An aspartate in a loop of the target, a cytoplasmic protein from Bacillota, took hydrogen bonds from neighbouring serines in CDR-H3 of the starting antibody Fv. The site around it included aromatic residues on helices and a loop of mixed acidic and hydrophobic side chains. All structures were computer models, and all effects on binding were predicted from them rather than measured.

Target sequence: MMEYIKAHKYSSNHRNQLLRDKKCGCFYCLKIFSPKEIVDWVEDIGGTGICPYCGTDSIISESSGYQITKEFLIEMKNYWFNKNNNE

Starting Fv: VH: QVQLVESGPEMRKPGESLKISCKTSGYTFTFFWIAWVRQLPGKGLQWMGIIDPEDGDTRYHPSVQGHVTMSTDSSLTTAYLQWSSLKASDTGIYYCARVIFSSSGELKIDSWGQGTLVTVSS VL: DIQLTQSPDSLAVSLGERATINCKSSQSLLESDLEVNLLAWYQHKSGQPPKLLFFWASQRASGVSDRFSGSGSGTDFTLTIDNLQAEDVALYYCQHSDSKPVNFGQGTKLEIK

Residues are numbered sequentially along each chain, not by an antibody scheme. Heavy-chain and light-chain residues belong to the binder.

In round 1, the heavy-chain Phe31Tyr variant was predicted to lose a great deal of affinity. The CDR-H1 phenylalanine had rested against target Pro52, Cys54 and Gly55, whereas the tyrosine variant could not be placed reliably on the target. This largely nonpolar patch may offer neither room nor a partner for an added hydroxyl, although no dependable structure supported that inference. The starting design remained the running best.

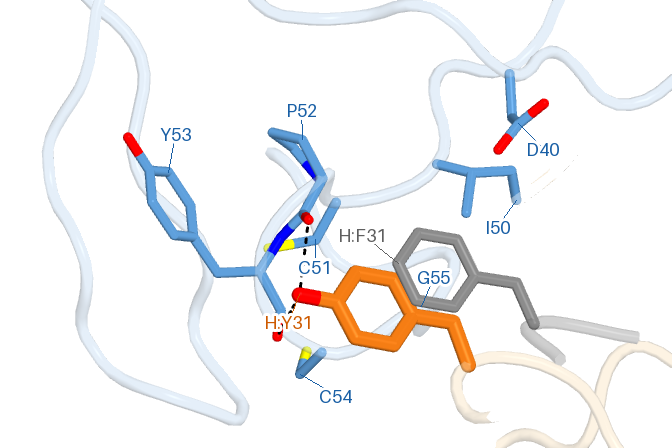
Heavy-chain Phe31Tyr, with the old side chain in gray, the new one in orange, and target residues including Pro52, Cys54 and Gly55 in blue. In every panel, a dashed line is a polar contact in that particular model; the text goes by what most predictions agree on, which may be fewer bonds.

In round 2, heavy-chain Phe101Lys was predicted to make the Fv a better binder. The CDR-H3 phenylalanine had only grazed target Asp57, while the lysine formed a backbone-to-backbone hydrogen bond with it. Because this bond did not involve the amino group of the side chain, the benefit may have come from a better-seated loop, perhaps helped by a positive charge near an acidic residue. The mutation was carried forward.

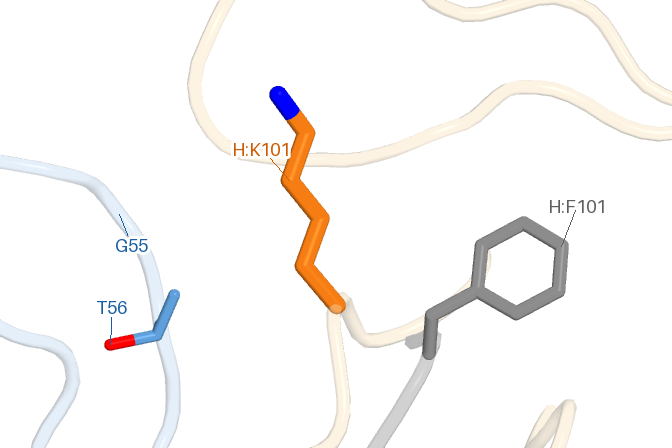
Heavy-chain Phe101Lys beside target Gly55 and Thr56.

In round 3, variant light-chain Ser62Thr behaved in the model as a binder equivalent to the running best. The CDR-L2 serine had lain against target Asp44 and Ile45, and the threonine instead hydrogen-bonded to the Ile45 backbone. One modest interaction apparently compensated for the other, and serine was retained.

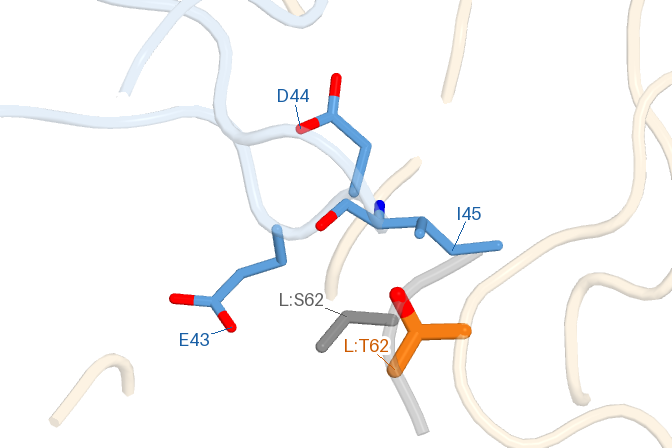
Light-chain Ser62Thr with target Glu43, Asp44 and Ile45.

The heavy-chain Ser111Thr variant of round 4 kept about the same predicted affinity. Both side chains made only marginal contact with target Glu43, so the extra methyl group in CDR-H3 seemed to have little to engage. A hydrogen bond appeared elsewhere, between heavy-chain Arg59 and the backbone of target Glu87, without evident benefit. The mutation was not adopted.

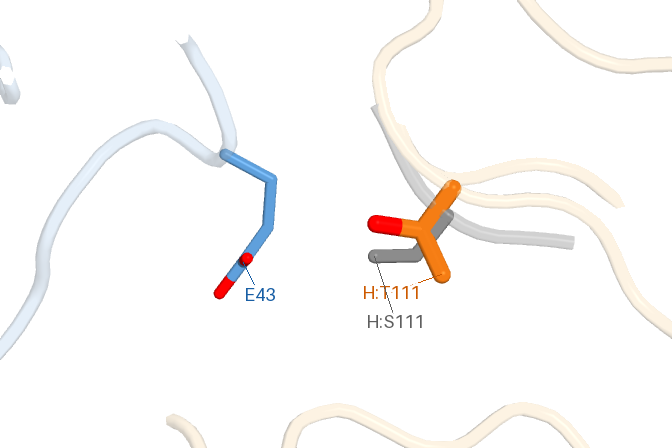
Heavy-chain Ser111Thr next to target Glu43.

In round 5, light-chain Leu34Phe was expected to leave a poorer binder than the running best. The CDR-L1 leucine had contacted both His8 and Trp80 of the target, but phenylalanine kept only Trp80. A branched aliphatic side chain probably fitted against these two rings better than a flat, rigid one. New packing of heavy-chain Asp110 on target Val42 did not make up the difference, and leucine stayed.

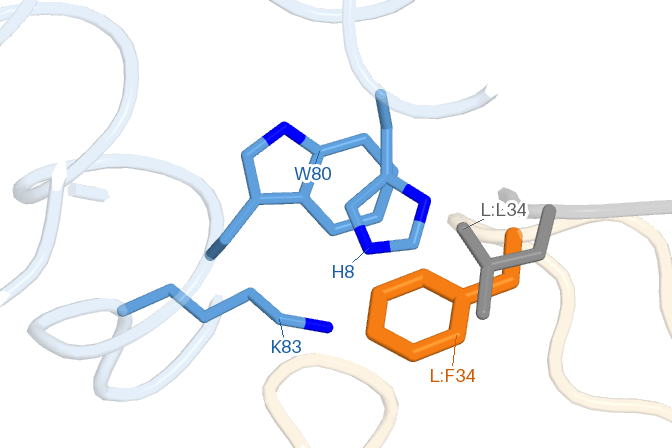
Light-chain Leu34Phe with target His8, Trp80 and Lys83.

In round 6, variant light-chain Ala61Pro was modelled as an improved binder. The CDR-L2 alanine had brushed target Ile45, and the proline made no consistent contact of its own. Nearby, light-chain Phe55 regained the packing on target Ile45 seen in the starting design. Heavy-chain Asp110 gave up its packing and hydrogen bond at target Glu43 and settled against Val42. Proline restricts the backbone, so it may have held this part of the light chain in a shape suited to the target loop. The mutation joined the running best.

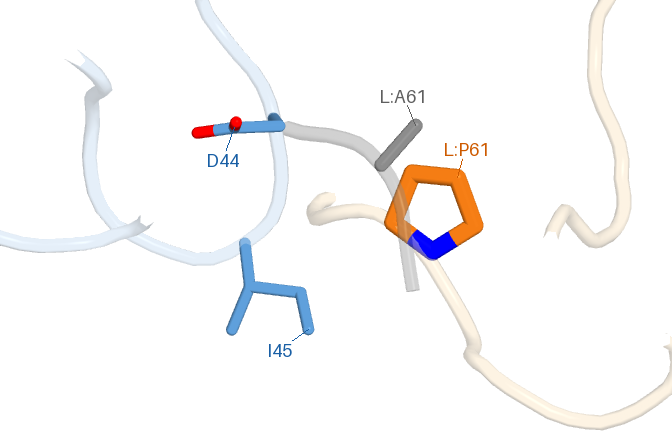
Light-chain Ala61Pro near target Asp44 and Ile45.

The light-chain Leu38Phe variant of round 7 showed a large gain in predicted affinity. Neither residue at this CDR-L1 position made lasting contact with the target. However, light-chain Phe55 now also packed against target Asp44, and light-chain Ser62 formed a backbone-to-backbone hydrogen bond with that same aspartate. The effect was presumably indirect, with the larger ring filling space within the Fv and positioning the residues that did reach the target. The mutation was kept.

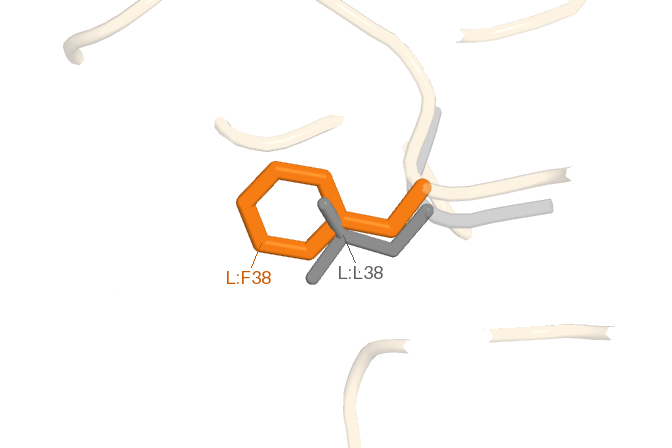
Light-chain Leu38Phe, with no target residue close enough to be drawn.

In round 8, heavy-chain Arg98Lys was predicted to leave binding essentially unchanged. The CDR-H3 arginine had hydrogen-bonded to the backbone of target Trp41, whereas the shorter lysine had no stable target contact. Light-chain Gln59 meanwhile gained packing on target Ile45. Either the arginine bond contributed little or the new contact offset its loss. Arginine was retained.

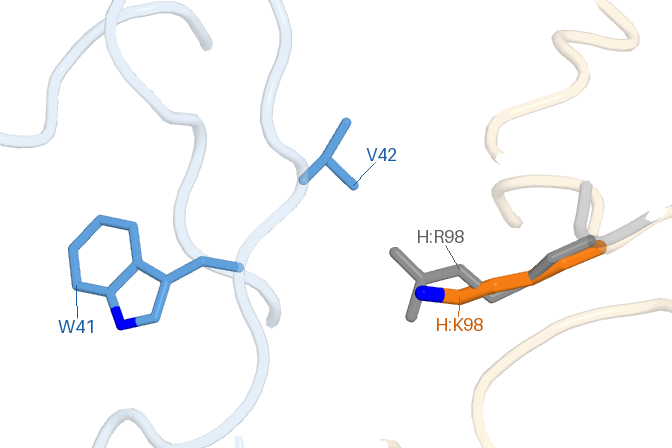
Heavy-chain Arg98Lys with target Trp41 and Val42.

In round 9, variant light-chain Ser32Thr was computed to bind about as well as the running best. Neither side chain engaged the target steadily from this CDR-L1 position, consistent with a neutral exchange of one small hydroxyl residue for another. The running best was unchanged.

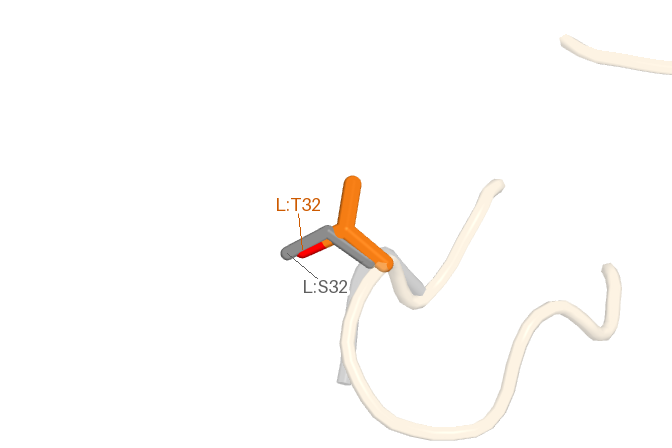
Light-chain Ser32Thr, with no target residue near enough to appear.

The light-chain Asp33Leu variant of round 10 lost predicted affinity. The CDR-L1 aspartate had packed against target Ile5, Tyr79 and Trp80 and hydrogen-bonded to Tyr79. Leucine preserved only the packing on Tyr79. Although these neighbours were largely hydrophobic, the polar bond may have anchored the residue among them, a role that a leucine side chain could not fill. Aspartate stayed.

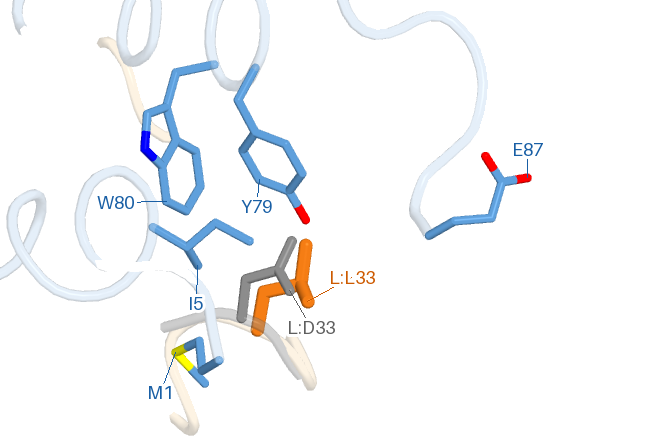
Light-chain Asp33Leu among target residues including Ile5, Tyr79 and Trp80.

In round 11, light-chain Gln59Glu was predicted to make little difference to binding. The CDR-L2 glutamine had scarcely reached target Ile45, and the glutamate packed against it. Any benefit from the closer contact may have been cancelled by bringing a negative charge toward an already acidic loop. The mutation was not carried forward.

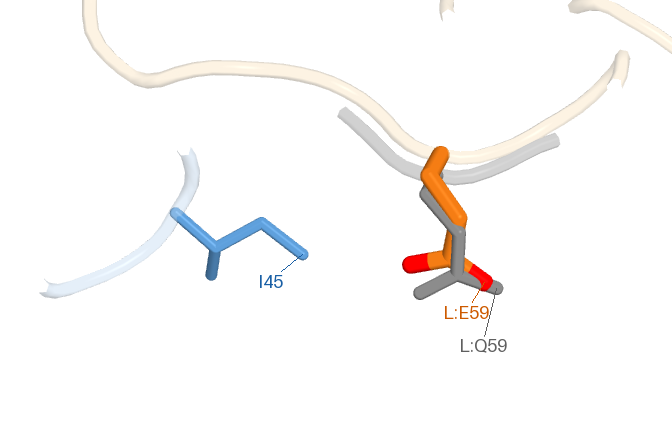
Light-chain Gln59Glu beside target Ile45.

In round 12, variant heavy-chain Asp110Glu behaved in the model as a severely compromised binder. The CDR-H3 aspartate had rested on target Val42, but the glutamate found no steady contact. Heavy-chain Thr28 also lost its hydrogen bonds to target Asp40, and heavy-chain Arg98 left the backbone of target Trp41 for a salt bridge with Asp40. Since the charge was conserved, the extra methylene group probably disturbed the arrangement at the base of CDR-H3, with consequences reaching CDR-H1. The mutation was discarded.

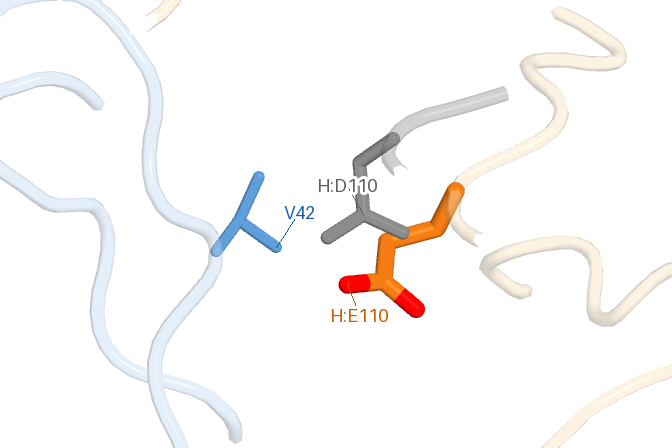
Heavy-chain Asp110Glu next to target Val42.

The heavy-chain Phe32Leu variant of round 13 was predicted to lose affinity. The CDR-H1 ring had packed against target Asp40 and Ile50, whereas leucine only skimmed Gly55. As in round 12, heavy-chain Thr28 lost its bonds to target Asp40, and heavy-chain Arg98 switched from Trp41 to a salt bridge with Asp40. A further salt bridge, from heavy-chain Lys108 to target Asp57, and a hydrogen bond from light-chain Ser62 to the target Ile45 backbone did not compensate. The ring appeared to support the neighbouring polar contacts as well as its own, and it was retained.

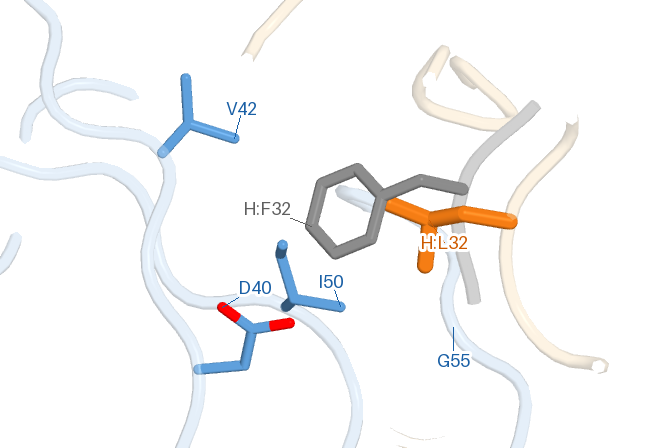
Heavy-chain Phe32Leu with target Asp40, Val42, Ile50 and Gly55.

In round 14, light-chain Trp56His was expected to leave binding about level with the running best. The CDR-L2 tryptophan had made glancing contact with target Ser12, which the smaller histidine did not maintain. Despite its size, the indole seemed to add little to the interface. The mutation was not adopted.

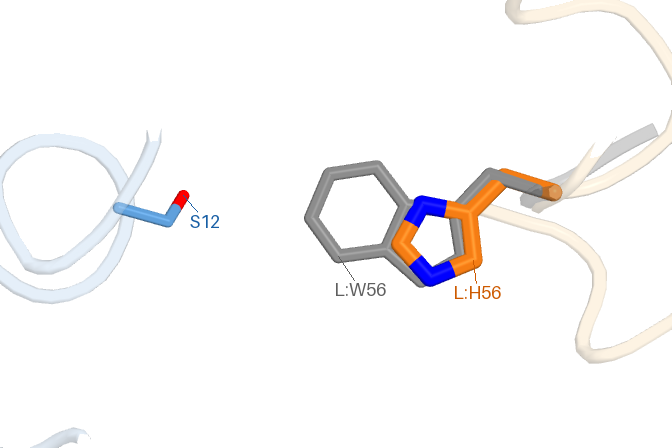
Light-chain Trp56His near target Ser12.

In round 15, variant heavy-chain Ser103Ala was modelled as a weakened binder. The CDR-H3 serine had hydrogen-bonded to target His8 and Asp57 through its hydroxyl while packing against Phe27 and Phe81. Alanine kept that packing and a backbone hydrogen bond to Asp57, and added a backbone bond to target Asn84. The loss therefore pointed to the hydroxyl, which had satisfied polar groups in an otherwise aromatic pocket. Serine stayed.

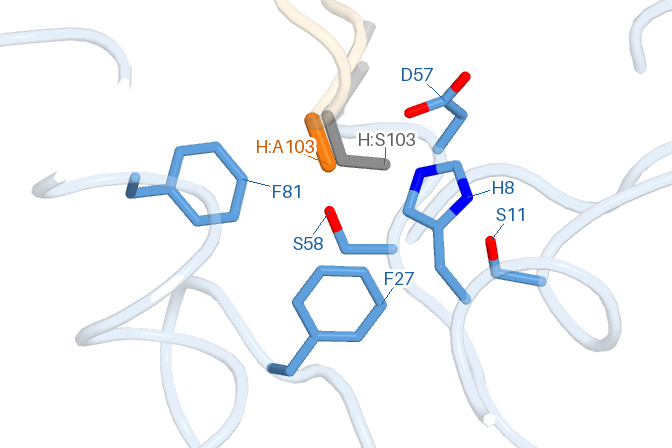
Heavy-chain Ser103Ala among target residues including His8, Phe27, Asp57 and Phe81.

In round 16, the light-chain Pro61Ala variant, a reversal of round 6, lost predicted affinity. In the running best, the proline lay at the edge of contact with target Asp44 and Ile45, and alanine only brushed Ile45. The larger changes were nearby: light-chain Phe55 lost its packing on both residues, and light-chain Ser62 lost its backbone bond with Asp44. This supported a shaping role for proline and suggested that the contacts gained in round 7 depended on it. Proline was retained.

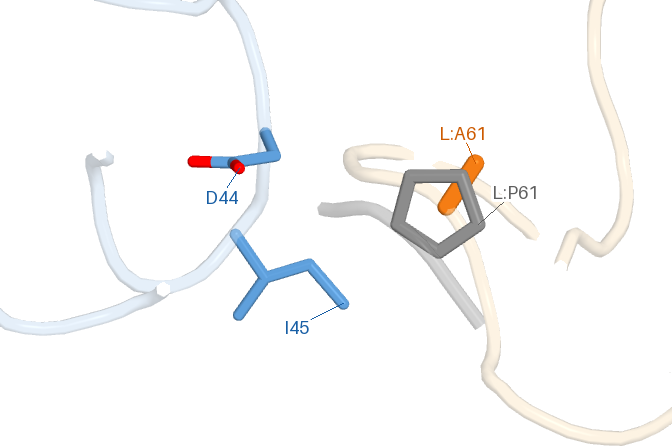
Light-chain Pro61Ala with target Asp44 and Ile45.

In round 17, heavy-chain Ser103Gln was predicted to leave a far poorer binder. Glutamine kept the backbone bond to target Asp57 and the packing on Phe81, but lost the side-chain bonds to His8 and Asp57 and the contact with Phe27. Heavy-chain Ile100 also came away from target Asp57, and heavy-chain Lys101 lost its packing on target Thr56 and its backbone bond with Asp57. New hydrogen bonds from heavy-chain Asp110 and light-chain Ser62 to the target backbone, at Glu43 and Ile45 respectively, did not offset this. Whereas alanine had lacked the hydroxyl, glutamine was probably also too long for the pocket and displaced the adjoining loop. The mutation was discarded.

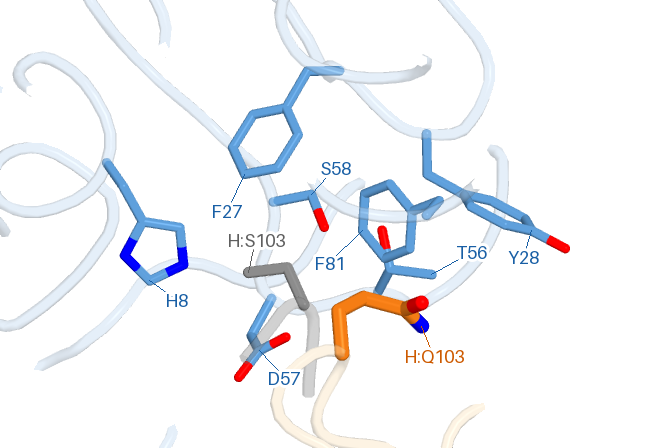
Heavy-chain Ser103Gln among target residues including His8, Phe27, Thr56, Asp57 and Phe81.

The best design overall carried heavy-chain Phe101Lys with light-chain Leu38Phe + Ala61Pro. It was predicted to bind far better than the starting Fv, and its interface was modelled with confidence.

Final Fv: VH: QVQLVESGPEMRKPGESLKISCKTSGYTFTFFWIAWVRQLPGKGLQWMGIIDPEDGDTRYHPSVQGHVTMSTDSSLTTAYLQWSSLKASDTGIYYCARVIKSSSGELKIDSWGQGTLVTVSS VL: DIQLTQSPDSLAVSLGERATINCKSSQSLLESDLEVNFLAWYQHKSGQPPKLLFFWASQRPSGVSDRFSGSGSGTDFTLTIDNLQAEDVALYYCQHSDSKPVNFGQGTKLEIK

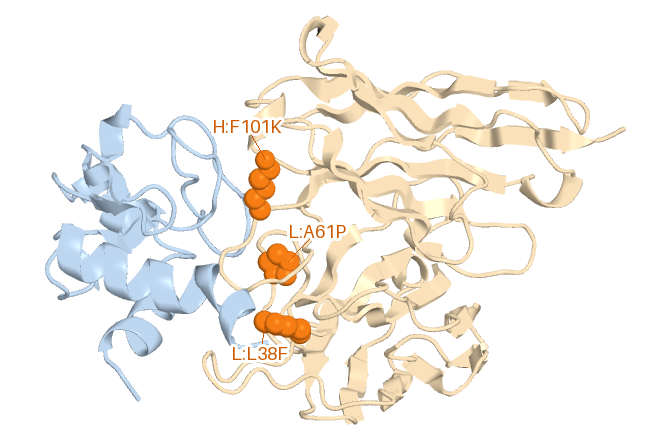
The final complex, with the target in pale blue, the binder in pale orange, and the side chains that differ from the start as orange spheres.

Taken together, the predictions favored a CDR-H3 seated closely on target Asp57, with a small hydroxyl side chain at heavy-chain 103 bonding to both Asp57 and His8, and lysine rather than phenylalanine at heavy-chain 101. They favored phenylalanines at heavy-chain 31 and 32 against the target surface around Ile50 and Pro52, and the short aspartate at heavy-chain 110 beside target Val42. On the target helices, light-chain Asp33 supplied a polar partner for Tyr79, and light-chain Leu34 an aliphatic fit against His8 and Trp80. Light-chain Phe38 and Pro61 were preferred despite little direct contact, apparently because they presented light-chain Phe55 and Ser62 to target Asp44 and Ile45.

The predictions disfavored lengthening heavy-chain 103 or 110, adding a hydroxyl at heavy-chain 31, removing the ring at heavy-chain 32 or introducing one at light-chain 34, and replacing the hydrogen-bonding side chains at heavy-chain 103 or light-chain 33 with nonpolar ones. Conservative exchanges at the margins changed little, and new salt bridges did not rescue variants that had lost established packing and hydrogen bonds.